# Fitting a minibinder to a minor capsid protein

A proline sits in a loop of this minor capsid protein, between a histidine and a leucine. Its ring has no backbone NH to donate, so it offers a binder mostly a small, rigid patch of hydrocarbon. Our starting point is a helical minibinder of 84 residues that covers this loop and reaches across neighboring strands to the start of the target chain.

Target sequence: MIDKRMLTDSVTIKKPVGEDDWGKEAYSEPLLLSPCKFDRSFSHSGSGNHRSESNSSTVIVYHKYCPVKLDKSFVGGVVEEDGVSYVVKNIIPQYHPLTSRLLAYEIEVI

Starting binder: QKSFVEKYIELVDKVANETGDDPKELKKKWEKIKEEYIKEDLPAKEAMLLIQMAEVVEDGLKSGKFREYWRDFKEFYRKKKKNQ

This is the structural model for those sequences.
Amino acid sequence: MIDKRMLTDSVTIKKPVGEDDWGKEAYSEPLLLSPCKFDRSFSHSGSGNHRSESNSSTVIVYHKYCPVKLDKSFVGGVVEEDGVSYVVKNIIPQYHPLTSRLLAYEIEVI
Amino acid sequence: QKSFVEKYIELVDKVANETGDDPKELKKKWEKIKEEYIKEDLPAKEAMLLIQMAEVVEDGLKSGKFREYWRDFKEFYRKKKKNQ
């Protein structure tokens, strides 16, 4: 069992559900991912900083704190923390090394 | 270069060598190791590997098969490091 004390962050995620009547991207209702770990990338914030070091931010959510199964239908969706929005680029399920049971999702965002 | 996960792999190895196959003492010292790593602000890749390591250690302690599980985790890590 993961030690919850490593998971000190909270975000929401919503998936794309097409476009509204005005051609703007529409999203599902936000789902809370809490607790989680949010590793924030410096790639977009660093002038002269180096995209090569960390090209994306990552949310790690343990499977039991994720109210739905995450899959690639969430790609193009939005993760939000404290009013800052990130675009979901990838969903990567992570498994127990020995049993292959699902442990967590890595959510790569920009 | 030595990653944060490698630091904790070495620490678990040290504790395992110090305690032999005494599961109560190993669990006690494992709890101390957890108190250290929960304070780290790790990059996601390191944190995920540490989560995987912790799950293996705790399964090994619960099942009484710590040595087998720990050996298998180290092999998993070796393969993952080889692939980047």
């Amino acid at each position: 069992m993961i030690d919850k004390r490593m998971l000190t962050d909270s975000v929401t995620i919503k998936k794309p559900v097409g476009e509204d009547d005005w051609g703007k991207e529409a999203y599902s209702e936000p789902l809370l991912l809490s607790p989680c770990k949010f590793d924030r990338s410096f790639s977009h914030s660093g002038s002269g900083n180096h995209r090569s070091e960390s090209n994306s931010s990552t949310v790690i959510v343990y499977h039991k704190y994720c109210p739905v199964k995450l899959d690639k239908s969430f790609v193009g969706g939005v993760v939000e923390e404290d009013g800052v929005s990130y675009v979901v680029k990838n969903i990567i399920p992570q498994y127990h090394p020995l049993t292959s049971r699902l442990l967590a999702y890595e959510i790569e965002v920009i | 270069q030595k990653s944060f996960v490698e630091k904790y792999i070495e620490l678990v190895d040290k504790v395992a060598n110090e305690t032999g196959d005494d599961p109560k003492e190993l669990k006690k010292k494992w709890e101390k190791i957890k108190e250290e790593y929960i304070k780290e602000d790790l990059p996601a890749k390191e944190a995920m590997l540490l989560i995987q390591m912790a799950e293996v250690v705790e399964d090994g302690l619960k099942s009484g098969k710590f040595r087998e599980y720990w050996r298998d985790f180290k092999e998993f890590y070796r393969k993952k490091k080889k692939n980047q």

The binder's third helix runs through the middle of the site. Its second helix lies against the target's Arg5 and Met6, and its fourth against Pro97, the proline above, and Leu98. All structures and outcomes here come from a structural model, so they are plausible predictions that no experiment has checked.

Each mutant is built on the best design so far, the incumbent, and compared with it. Edits are always to the binder.

## 1. Leu42 to Phe

With Leu42 changed to Phe, the mutant is predicted to bind worse. This loop residue, just ahead of the third helix, hydrogen bonds through its backbone to the target's Lys37. Phe keeps that bond and adds packing on target Met6, but the binder's Ile38 loses Met6 and its Ala47 loses Lys37. The ring may win its contact by crowding out its neighbors.

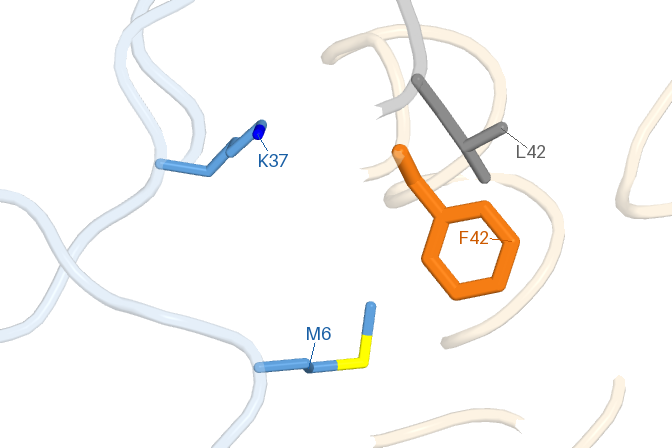
Leu42 to Phe beside target Met6 and Lys37, with the old side chain in gray, the new one in orange and target residues in blue. In every panel, a dashed line is a polar contact in that particular model; some don't hold up in repeat predictions, and the text doesn't count them.

## 2. Met48 to Ile

Changing Met48 to Ile improves predicted binding. From the third helix, Met rests on the target's Ile60, Gln94, Ala104 and Glu106, and Ile keeps all but Ala104. Nearby, the binder's Leu42 picks up target Met6 and Ala47 picks up Ile60, while Ala44 moves from Asp39, Thr58 and Ile60 to Lys37. A compact, less flexible side chain may settle more easily against these strands. This mutant becomes the incumbent.

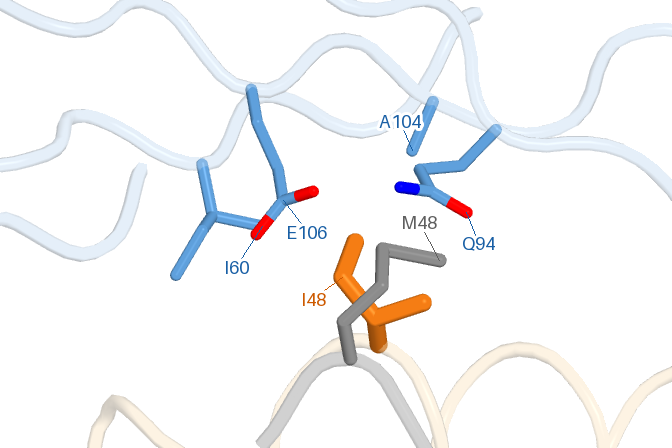
Met48 to Ile with target Ile60, Gln94, Ala104 and Glu106.

## 3. Glu55 to Leu

Glu55 to Leu is expected to give a much weaker binder. In the incumbent, this third-helix glutamate forms a salt bridge with the target's Arg101, hydrogen bonds to Tyr62 and the backbone of Met1, and lies against Met1, His96 and Leu103. Leu can supply none of the polar interactions. The mutant cannot be placed on the target with confidence, so its contacts are unknown.

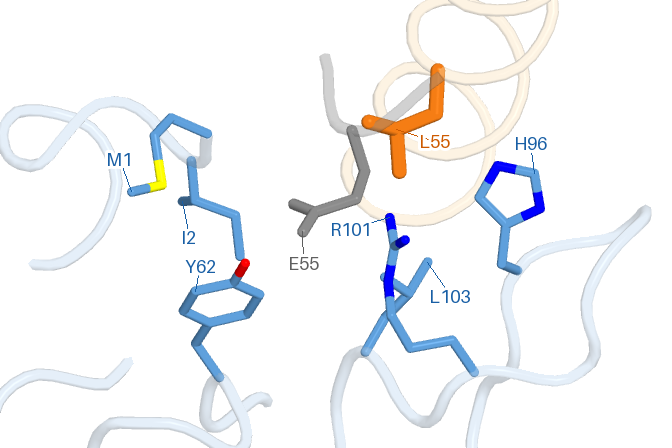
Glu55 to Leu with target Met1, Ile2, Tyr62, His96, Arg101 and Leu103.

## 4. Glu35 to Gln and Asp59 to Gln

Together, Glu35 to Gln and Asp59 to Gln sharply reduce predicted binding. Glu35, on the second helix, trades its salt bridge with the target's Arg5 for a hydrogen bond. At position 59, on the third helix, Gln keeps the hydrogen bond to target His96 but gives up the salt bridge to Arg101. Lost charge pairing is the likely cause, though this mutant cannot say which edit matters more.

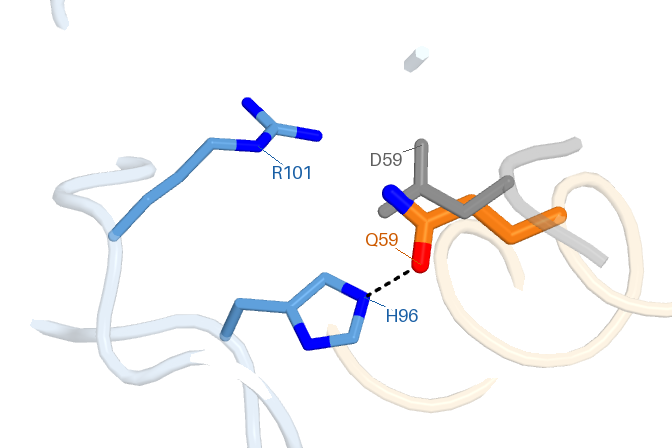
Asp59 to Gln with target His96 and Arg101.

## 5. Glu40 to Asp

Shortening Glu40 to Asp is computed to be unfavorable. This loop residue only grazes the target's Met6, and Asp makes no lasting contact. The charge is the same and so little is lost that the contacts do not really explain the result.

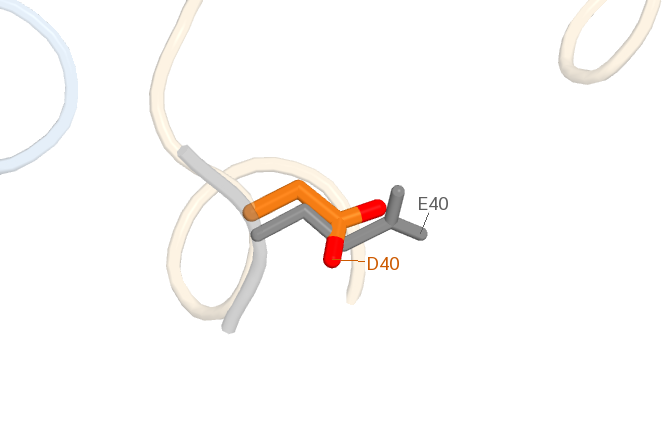
Glu40 to Asp, with no target residue near enough to draw.

## 6. Leu42 to Gln and Leu50 to Val

The mutant carrying Leu42 to Gln and Leu50 to Val is predicted to bind far worse. Gln42 loses both the packing on target Met6 and the backbone bond to Lys37. On the third helix, Leu50 covers the target's Ile2 and Met6, whereas Val only brushes Ile2. The binder's Tyr37 and Ile38 also lose contacts in this corner. One edit adds polarity and the other removes bulk, and either could loosen the hydrophobic cluster.

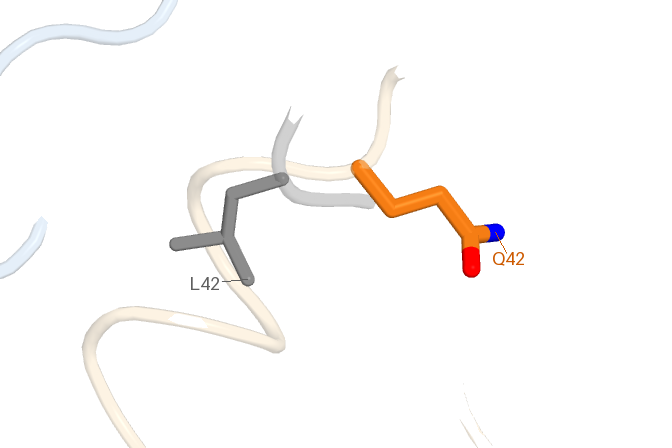
Leu42 to Gln, with the old binder laid onto the new pose and no target residue near enough to draw.

## 7. Ile38 to Thr and Glu55 to Ala

Predicted binding is reduced when Ile38 goes to Thr and Glu55 to Ala. Thr38, on the second helix, still meets the target's Asp3, Arg5 and Met6. Ala55 keeps only Leu103, dropping the salt bridge and hydrogen bonds. That makes position 55 the likelier culprit, although the edits are not separated. The penalty is milder than with Leu55, perhaps because Ala avoids pushing a bulky hydrocarbon among polar groups.

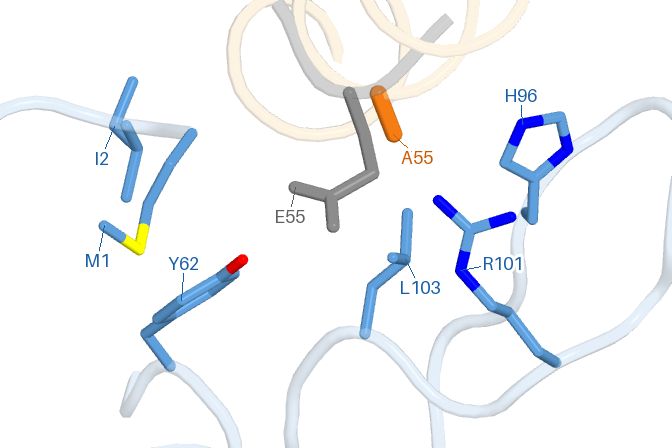
Glu55 to Ala with target Met1, Ile2, Tyr62, His96, Arg101 and Leu103.

## 8. Glu35 to Gln

On its own, Glu35 to Gln is predicted to bind worse. The salt bridge with the target's Arg5 fades to a glancing contact. Since Gln is nearly the same shape as Glu, the charge is probably what counts. The drop is smaller than in mutant 4, suggesting that the Asp59 edit added a cost of its own there.

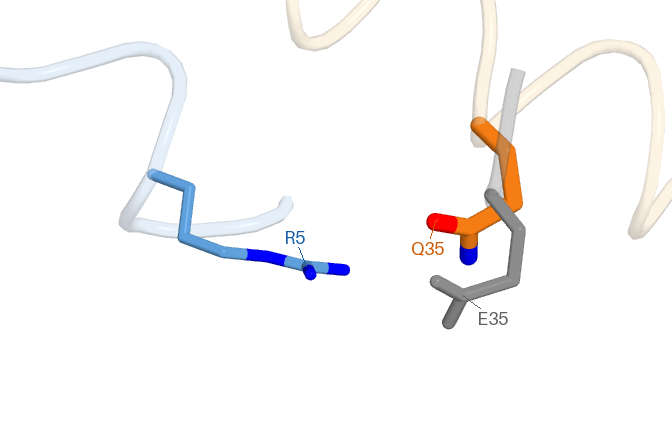
Glu35 to Gln with target Arg5.

## 9. Leu50 to Asp

Leu50 to Asp is computed to be highly unfavorable. Where Leu sits on the target's Ile2 and Met6, Asp scarcely reaches Met6. The binder shifts on the target, and its Tyr37 and Leu42 lose Met6 too. A carboxylate is costly to strip of water beside oily side chains. Taken with the Val in mutant 6, this suggests the position needs both reach and hydrophobicity.

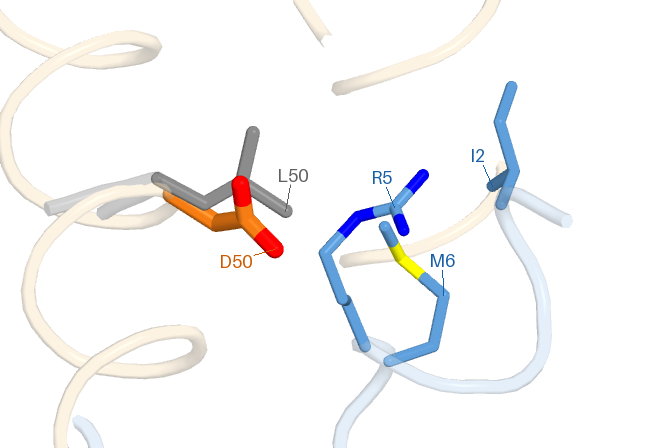
Leu50 to Asp with target Ile2, Arg5 and Met6.

## 10. Phe76 to Ile

Replacing Phe76 with Ile gives what is expected to be a weaker binder. Both side chains reach from the fourth helix to the target's Pro97. A flat aromatic face pairs well with a proline ring, and the smaller, branched Ile probably covers it less well.

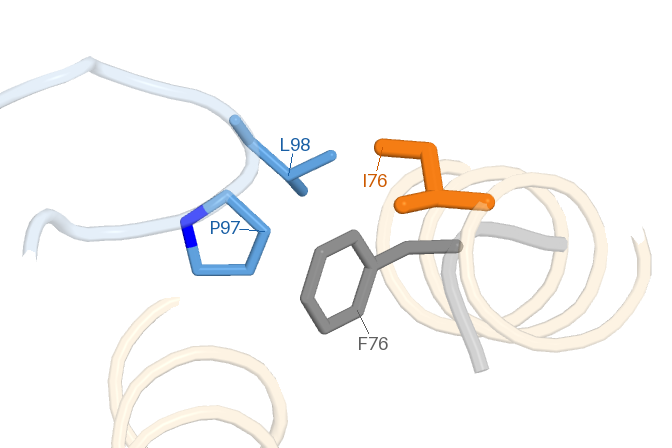
Phe76 to Ile with target Pro97 and Leu98.

## 11. Phe73 to Trp

Phe73 to Trp lowers predicted binding. This fourth-helix position touches the target's Pro97 before and after, and nothing changes elsewhere, so the contacts offer no explanation. The larger ring may simply fit less comfortably between the binder's helices.

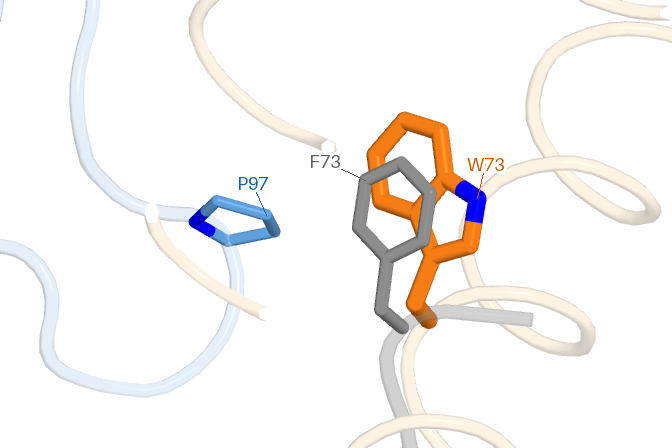
Phe73 to Trp with target Pro97.

## 12. Leu42 to Phe and Gln52 to Ile

Combining Leu42 to Phe with Gln52 to Ile is predicted to weaken binding greatly. Phe42 retains Leu's contacts with target Met6 and Lys37. On the third helix, Gln52 hydrogen bonds to the backbone of the target's Tyr95 and rests on Pro97, while Ile keeps only the packing. Phe42 was already unfavorable in the starting design, so both edits may contribute, with the lost hydrogen bond plausibly deepening the drop.

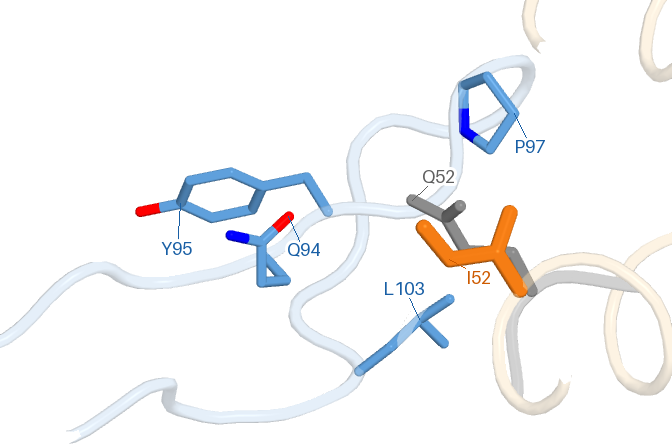
Gln52 to Ile with target Gln94, Tyr95, Pro97 and Leu103.

## 13. Lys45 to Glu

Reversing a charge, Lys45 to Glu, is computed to be unfavorable. Near the start of the third helix, Lys only skims the target's Asp39, and Glu has no stable contact. Charges act at a distance, however, so a weak attraction to Asp39 may have become a repulsion.

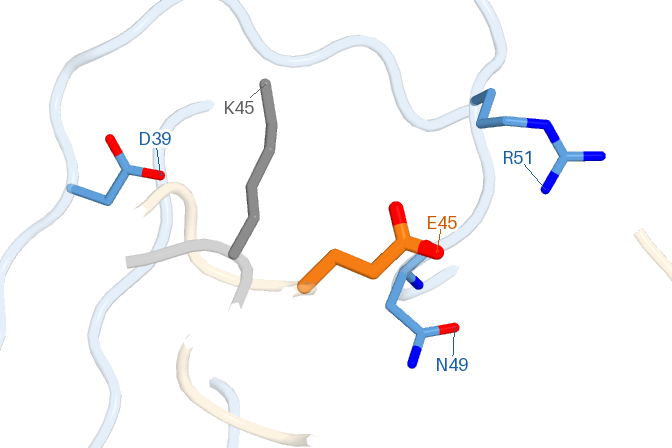
Lys45 to Glu with target Asp39, Asn49 and Arg51.

## 14. Gln52 to Phe

With Gln52 changed to Phe, the design is expected to be a far weaker binder. No reliable bound arrangement emerges, so there are no new contacts to read. Like Ile, Phe has no polar tip to replace the bond to the backbone of target Tyr95, and its rigid ring may be hard to accommodate beside Pro97.

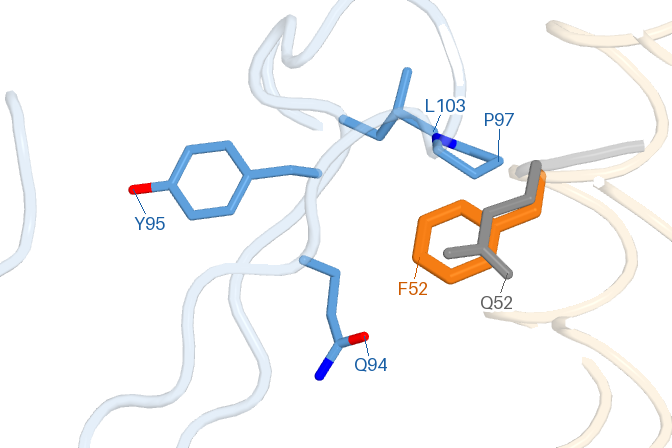
Gln52 to Phe with target Gln94, Tyr95, Pro97 and Leu103.

## 15. Asp59 to Asn

Asp59 to Asn is predicted to bind much worse. Asn keeps the size of Asp and the hydrogen bond to the target's His96, but loses the salt bridge with Arg101. Gln shows the same pattern in mutant 4. Neither neutral amide stands in for the acid, which points to the negative charge as the essential feature.

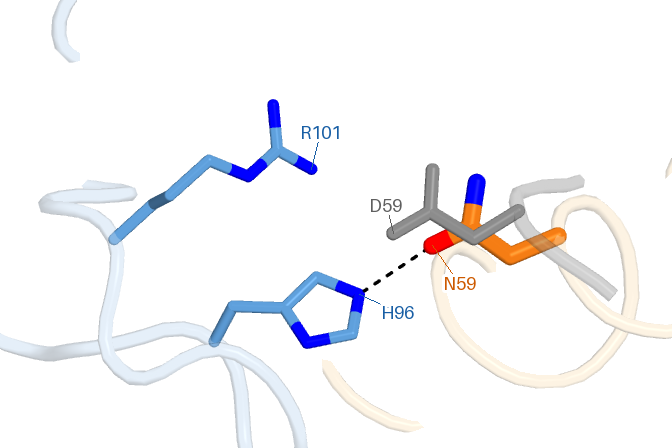
Asp59 to Asn with target His96 and Arg101.

## 16. Ile51 to Leu

Predicted binding is reduced by Ile51 to Leu. From the middle of the third helix, both isomers contact the target's Ile2, Tyr62 and Leu103. The binder's Leu42, Ala44 and Ala47 rearrange their contacts, but they do so in several other mutants too, so this says little. The position of the side chain's branch may matter to the fit.

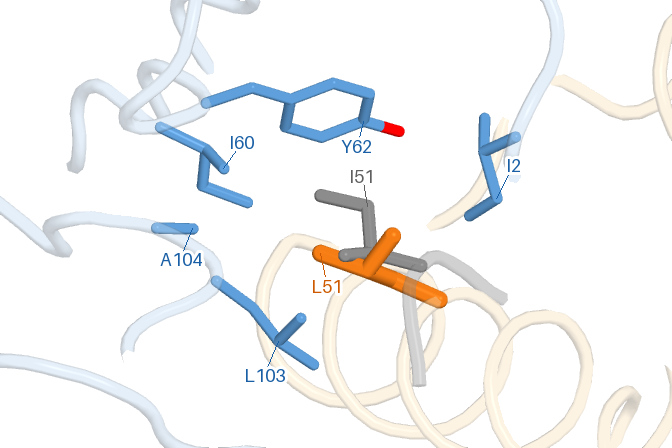
Ile51 to Leu with target Ile2, Ile60, Tyr62, Leu103 and Ala104.

## 17. Ala47 to Leu and Asp72 to Arg

The mutant with Ala47 to Leu and Asp72 to Arg is predicted to bind better. On the third helix, Ala47 touches the target's Ile60, and Leu extends to Lys37 as well. On the fourth, Arg72 lies against target Leu98, as Asp did. The binder's Tyr37 gains a hydrogen bond to the backbone of target Asp3, and Ala44 regains its backbone bond to Asp39, while Leu42 loses its bond to Lys37.

Leu may fill space that Ala leaves open, and the longer Arg may cover Leu98 better, but neither edit is tested alone. Both are carried into the new incumbent.

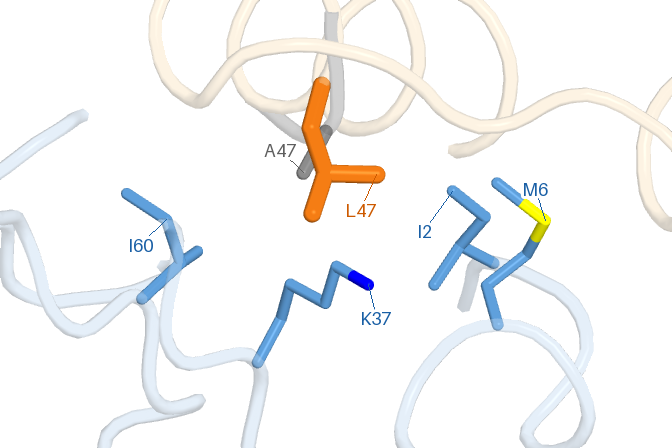
Ala47 to Leu with target Ile2, Met6, Lys37 and Ile60.

## 18. Gln1 to Gly and Ala54 to Val

Gln1 to Gly with Ala54 to Val leaves predicted binding essentially unchanged. The binder's first residue has no lasting target contact in either form. On the third helix, Ala54 grazes the target's Ile2, and Val grazes Met1 too, apparently too lightly to matter. The incumbent stays.

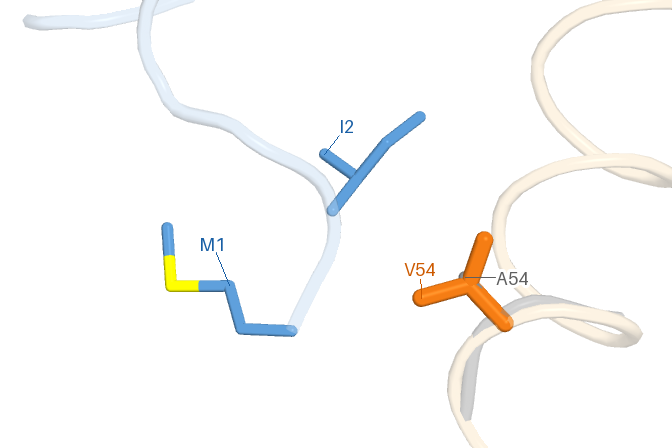
Ala54 to Val with target Met1 and Ile2.

## 19. Gln52 to Lys

Gln52 to Lys is predicted to bind about as well as the incumbent. Lys gives up the bond to the backbone of target Tyr95, but hydrogen bonds to Gln94 and lies along Gln94 and Pro97. Set beside Ile and Phe, this suggests that the position needs a flexible side chain with a polar tip, and that its partner can vary. Gln is retained.

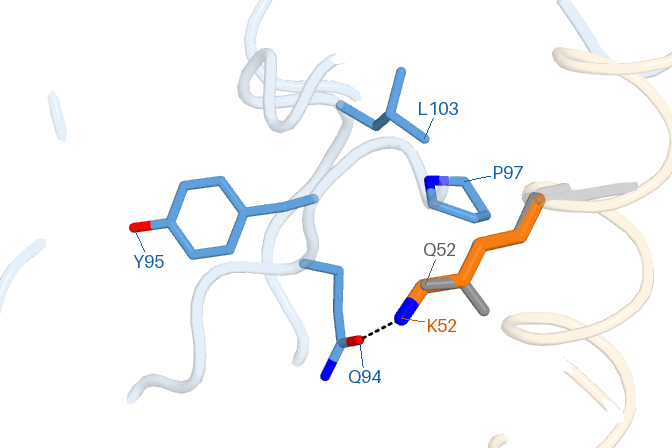
Gln52 to Lys with target Gln94, Tyr95, Pro97 and Leu103.

## The final design

The best design is mutant 17, which differs from the start by Met48 to Ile, Ala47 to Leu and Asp72 to Arg. It is predicted to bind better than the starting design, and its interface is modelled with confidence.

Final binder: QKSFVEKYIELVDKVANETGDDPKELKKKWEKIKEEYIKEDLPAKELILLIQMAEVVEDGLKSGKFREYWRRFKEFYRKKKKNQ

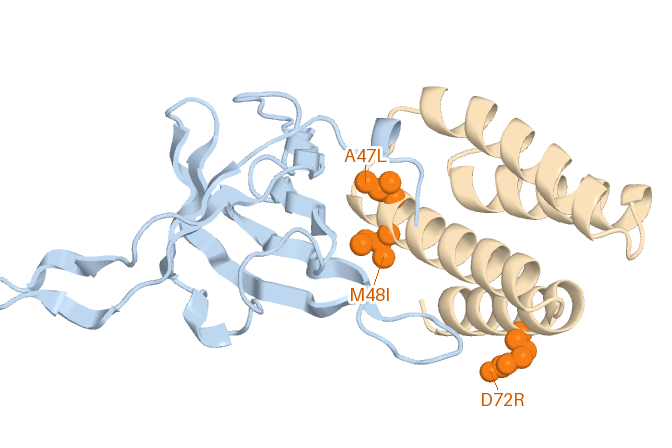
The whole final complex, with the target in pale blue, the binder in pale orange and side chains that differ from the start as orange spheres.

## What this target wants

The predictions favor acids opposite the target's arginines. Binder Glu55 and Asp59 both pair with Arg101 while hydrogen bonding to its neighbors, and Glu35 pairs with Arg5. Avoid neutral amides at 35 and 59 and hydrophobic side chains at 55.

Between these charges, the predictions favor closely fitted aliphatic residues: Leu42 and Leu50 around the target's Met6 and Ile2, Ile51 against Ile2 and Tyr62, and Ile48 on Ile60. Leu47 also sits well on Ile60, though its support is shared with Arg72. Avoid an aromatic ring at 42 or a short, charged residue at 50, and do not assume that Leu can replace Ile at 51.

Around the target's Pro97, the computed preference is for Phe at 73 and 76, with Gln or Lys at 52 to hydrogen bond to the adjoining strand. Ile and Phe at 52 are best avoided. At the rim, the predictions favor keeping Glu40 and avoiding an acid at 45, near the target's Asp39, while positions 1 and 54 appear to tolerate modest changes.